# Reviewing a minibinder against an XRE-family helix-turn-helix domain

A leucine in a loop of the target offered the starting binder both a side chain to pack against and a backbone to hydrogen-bond with. That target was the XRE-family helix-turn-helix domain of a DNA-binding transcriptional regulator from Eubacteriales, and its partner was a 94-residue minibinder. All structures and binding effects were computed from models of the complex rather than measured.

Target sequence: MSLKSAFSTQILHARSERRLTQAQVAEAVCISVRWYQKIEKGIALPSSEILLRLILFLQLDVEVFREEVGLRVPVHGGQRDPRTL

Starting binder sequence: SIRELVREIERRPAFREVPAVLKRRMRRRARRMVRTFTRAGFSPETIIDLVDLYIRMFNEILANHNVSESQLEAVALEIEEDEDEEYEDEEDDQ

At the start, binder helix 3 lay against target S48, L51, L52 and I55. Helix 4 ran from target V62 and F65 past L3 and K4 to the loop leucine, L45, whose backbone paired with binder I79. Every mutation below was made in the binder, on the running best.

## F42W and E83K

Predicted affinity was far lower with F42W and E83K, so the start remained the running best. Binder loop residue F42 had touched target L52, and tryptophan also reached I55 and V62. However, binder L50 lost target V62, and binder I79 lost its backbone bond to target L45. The larger ring may have displaced its neighbors, although the charge reversal could also have mattered, despite position 83 having no steady contact in either model.

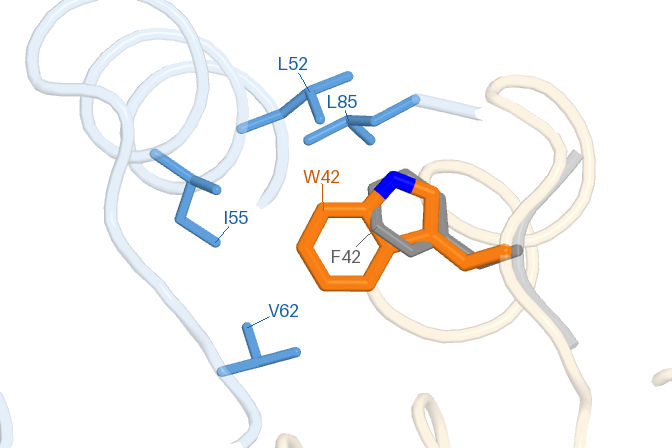
F42W, with the old binder laid onto the new pose, showing the old side chain in gray, the new in orange and target L52, I55 and V62 in blue. Only one of the repeated predictions is pictured each time, with dashes for its possible hydrogen bonds; the discussion ignores those that don't recur across predictions.

## D49L

D49L improved the modelled interface and became the running best. The aspartate in helix 4 had only grazed target R66, whereas leucine packed against V62, R66, V69 and L71. A nonpolar side chain probably suited this largely hydrophobic patch, where burying a carboxylate would be costly.

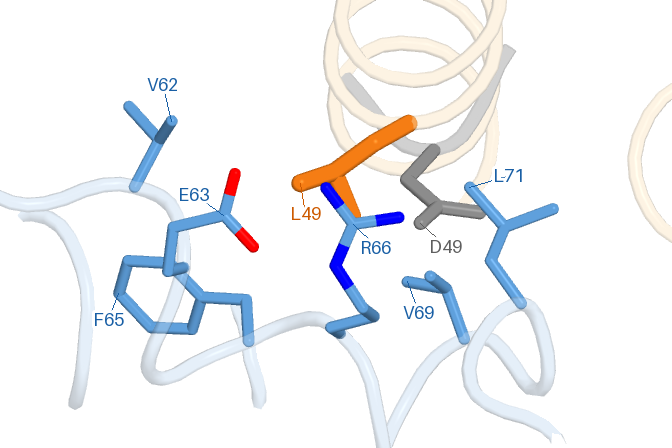
D49L beside target V62, R66, V69 and L71.

## I61A

I61A lowered predicted affinity and was dropped. From helix 4, isoleucine had bridged target K4, I43 and L45, while alanine held no steady contact. A methyl group was apparently too short to fill that space.

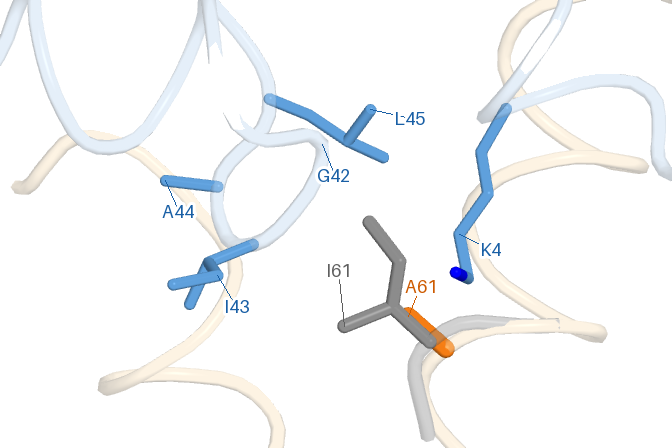
I61A beside target K4, I43 and L45.

## I2T

With I2T, predicted affinity was essentially unchanged, and the running best stood. Neither residue at this helix 1 position engaged the target steadily, which likely explains the tolerance.

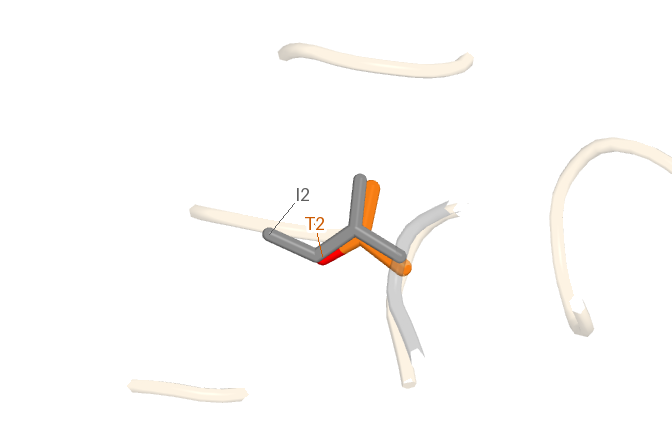
I2T, with no target residue near enough to draw.

## E83D

The modelled interface held level with E83D, which was not retained. In the running best, this loop glutamate rested on target S47; the shorter aspartate only brushed S47 and S48. With the charge preserved, the extra reach seemed to matter little.

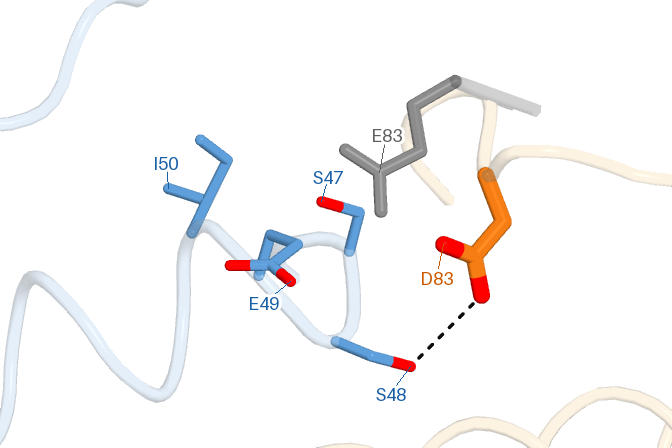
E83D near target S47 and S48.

## L50Y

L50Y made the modelled interface deteriorate sharply and was rejected. Tyrosine kept the helix 4 leucine's contacts with target I55 and V62 and added F65, but the binder shifted. Binder M33 lost its hydrogen bond to target S48, and binder M57 parted from target L3. The ring was probably too bulky for the original fit.

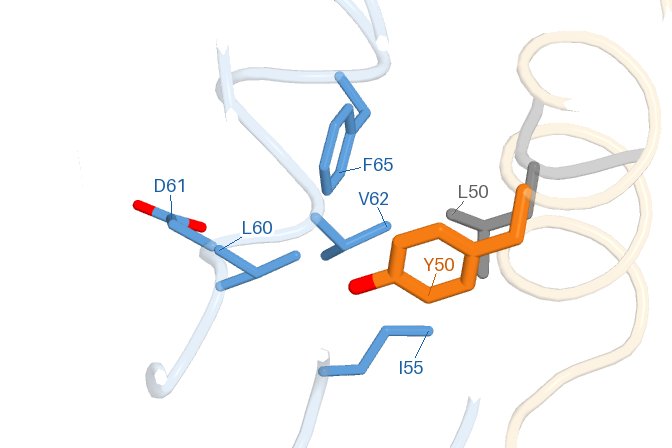
L50Y among target I55, V62 and F65.

## L50I

Predicted affinity was higher with L50I, which joined D49L in the running best. Isoleucine kept target V62 and gave up I55, while neighboring binder L49 gained target E63. Branching closer to the backbone may have seated helix 4 better, though the contacts alone did not explain the gain.

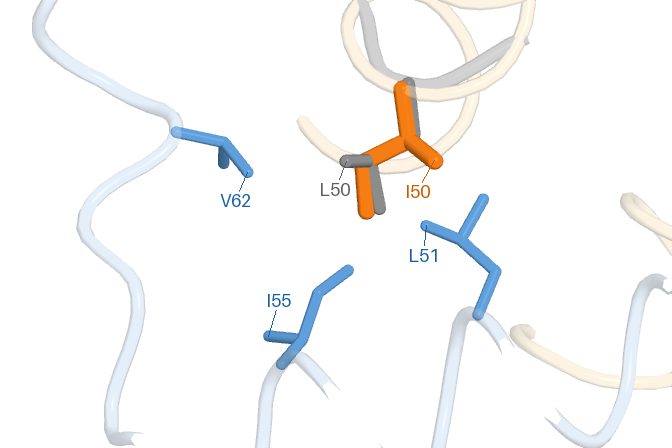
L50I beside target L51, I55 and V62.

## N64Q and E78L

Together, N64Q and E78L gave much lower predicted affinity and were discarded. N64 in binder helix 4 had skimmed target K4, and E78 in helix 5 had skimmed target W35 and A44. Neither replacement made steady contact, and binder I79 lost both its packing and its backbone bond with target L45. That indirect loss may account for the decline, but it could not be assigned to either mutation.

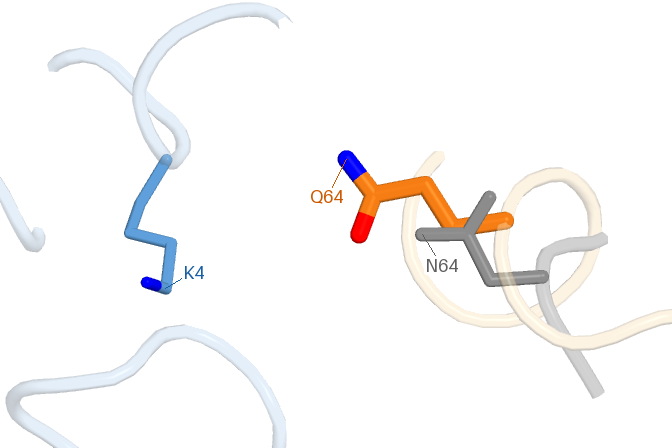
N64Q near target K4.

## A40V

A40V left predicted affinity about the same, so alanine stayed. Both side chains met target L52 from helix 3, and valine's added bulk found no new partner.

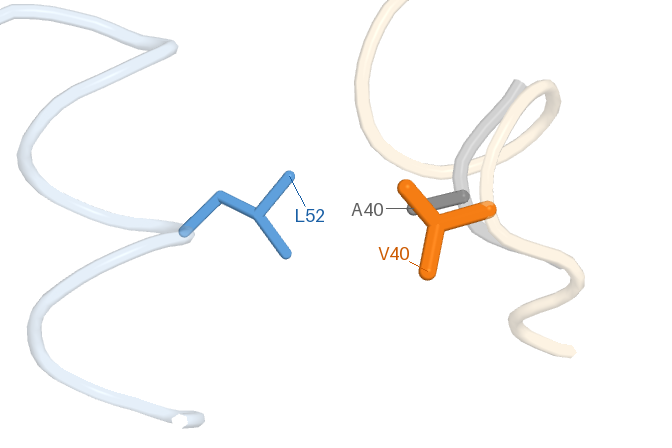
A40V beside target L52.

## L49N

Predicted affinity fell steeply with L49N, and leucine was kept. It had been lying against target V62, E63, F65, R66, V69 and L71, whereas the asparagine design could not be placed reliably on the target. Although its contacts were therefore unknown, the result supported a preference for nonpolar chemistry here.

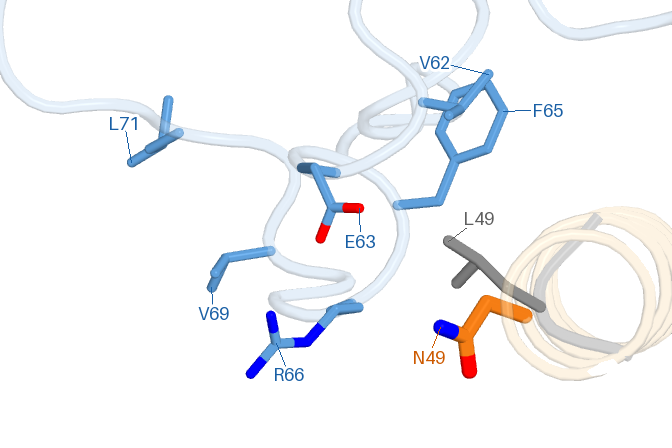
L49N with target V62, F65, R66 and V69.

## E81D

The modelled interface deteriorated greatly with E81D, which was set aside. This loop glutamate had packed against target W35, P46 and S47 and hydrogen-bonded to the backbones of L45 and S47. Aspartate kept no steady contact, and binder I79 also lost its backbone bond. Since the charge was identical, side-chain length or backbone preference was the likely cause, in contrast to the same swap at binder position 83.

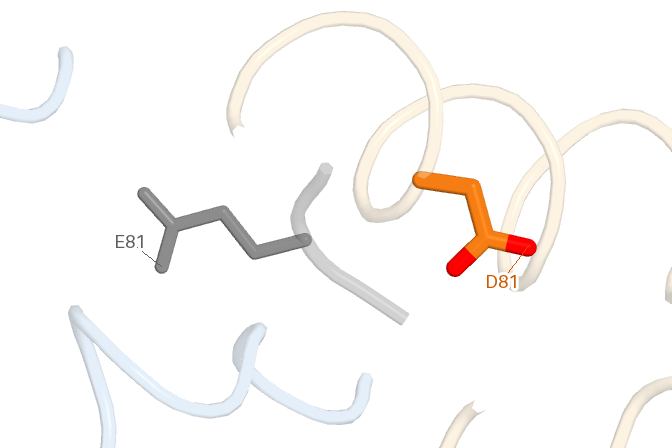
E81D, with the old binder laid onto the new pose and no target residue near enough to draw.

## L53V and E80R

The design carrying L53V and E80R had far lower predicted affinity and went no further. L53 in binder helix 4 had spanned target L3 and F65, but valine reached only F65. Binder loop residue E80 had lightly touched target W35 and L45, while arginine found no steady partner. Binder I79 also came away from target L45, and binder E81 from target W35. Either thinner packing or a disturbed loop could have been responsible.

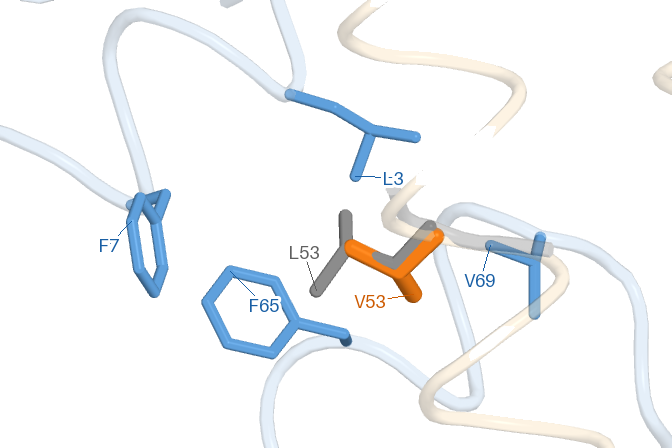
L53V among target L3, F7, F65 and V69.

## L49P

L49P caused a large deterioration of the modelled interface, leaving the running best in place. Of leucine's target partners, proline retained only F65 and R66. Farther along helix 4, binder M57, E60 and I61 all stopped packing against target K4. Proline lacks the amide hydrogen used in helical bonding, so it plausibly distorted the helix.

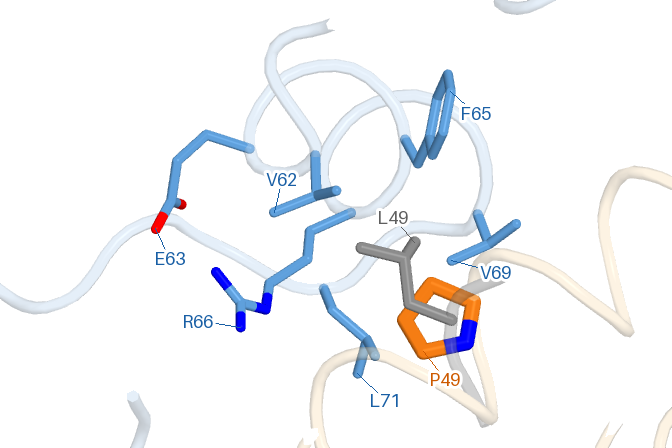
L49P beside target V62, F65 and R66.

## R29N and I61Y

Combining R29N with I61Y lowered predicted affinity substantially, and neither was kept. R29 in binder helix 3 had been in marginal contact with target P46, S47 and S48, and asparagine grazed only S48. Tyrosine merely brushed target K4 and I43, losing isoleucine's hold on L45. Alongside I61A, this suggested a need for a medium-sized aliphatic residue, though R29N may have contributed.

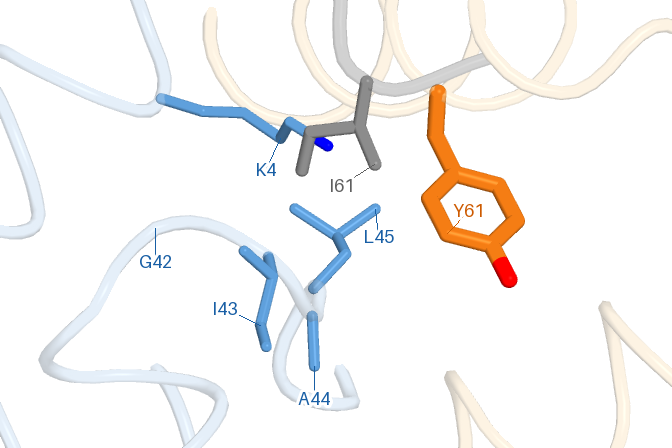
I61Y near target K4, I43 and L45.

## N64E and D82P

N64E with D82P raised predicted affinity, and both entered the running best. Where asparagine had scarcely reached target K4, glutamate formed a salt bridge. In the binder loop, proline traded aspartate's faint contact with target S47 for packing against W35, and binder E81 gained a hydrogen bond to target S47. Charge pairing and a stiffer loop were both plausible causes, but no design separated them.

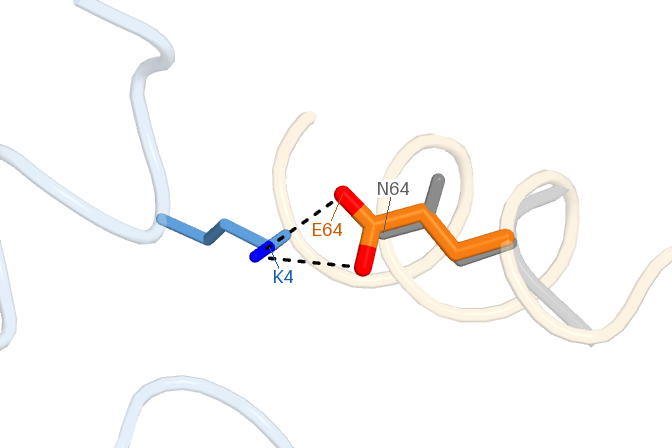
N64E beside target K4.

## M57W and P82M

The modelled interface deteriorated markedly with M57W and P82M, so both were dropped. M57 in binder helix 4 had nestled among target L3, K4, F7 and L45; tryptophan exchanged L3 and K4 for I39 and P46. Methionine at binder position 82 lost target W35 and only skimmed S47, while helix 3 lost hydrogen bonds to target P46 and S48. Central crowding, a looser loop or both may have been at fault.

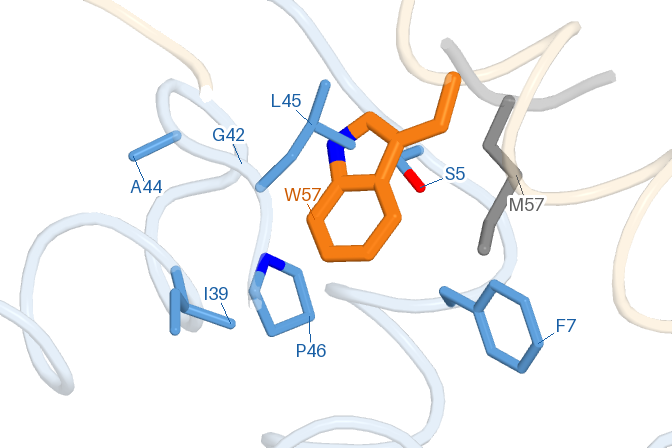
M57W among target F7, I39, L45 and P46.

## R56L

R56L made no appreciable difference to predicted affinity and was not carried forward. From helix 4, leucine preserved arginine's contact with target L3 and added V69, so extra hydrophobic contact did not automatically help.

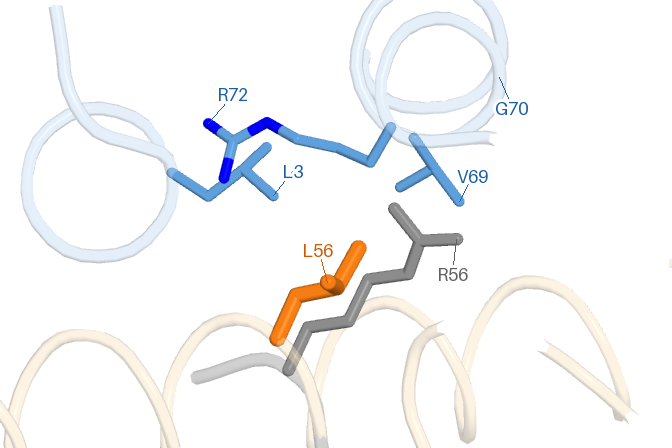
R56L beside target L3 and V69.

## The overall best design

The best design carried D49L, L50I, N64E and D82P. Its predicted affinity was far higher than that of the start, and its interface was modelled with confidence.

Final binder sequence: SIRELVREIERRPAFREVPAVLKRRMRRRARRMVRTFTRAGFSPETIILIVDLYIRMFNEILAEHNVSESQLEAVALEIEEPEDEEYEDEEDDQ

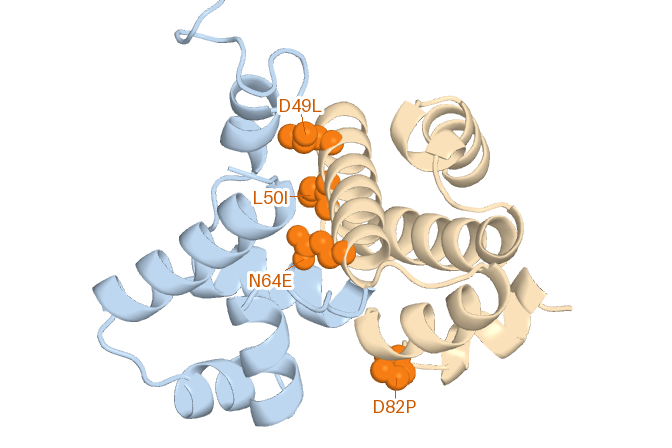
The final complex, with the target in pale blue, the binder in pale orange and side chains that differ from the start as orange spheres.

## What this target wants from a binder

The predictions favored a closely fitted nonpolar face on binder helix 4: leucine at 49 and isoleucine at 50 against target V62, and isoleucine at 61 against target I43 and L45. Binder L53 and M57 filled the space between, although they were mutated only in paired designs. Binder F37, A40 and F42 covered target L52, with valine tolerated at 40.

Along the target loop, the models favored backbone pairing of binder I79 and E81 with target L45, and a full-length glutamate at 81. Binder E64 facing target K4 and binder P82 facing target W35 were favored as a pair.

The predictions argued against polar residues or proline at binder position 49, tyrosine at 50, alanine at 61 and aspartate at 81. Larger aromatics at 42, 57 and 61 were also suspect, though never tested alone. Every design seen to lose the backbone bond between binder I79 and target L45 had far lower predicted affinity, making that bond worth preserving.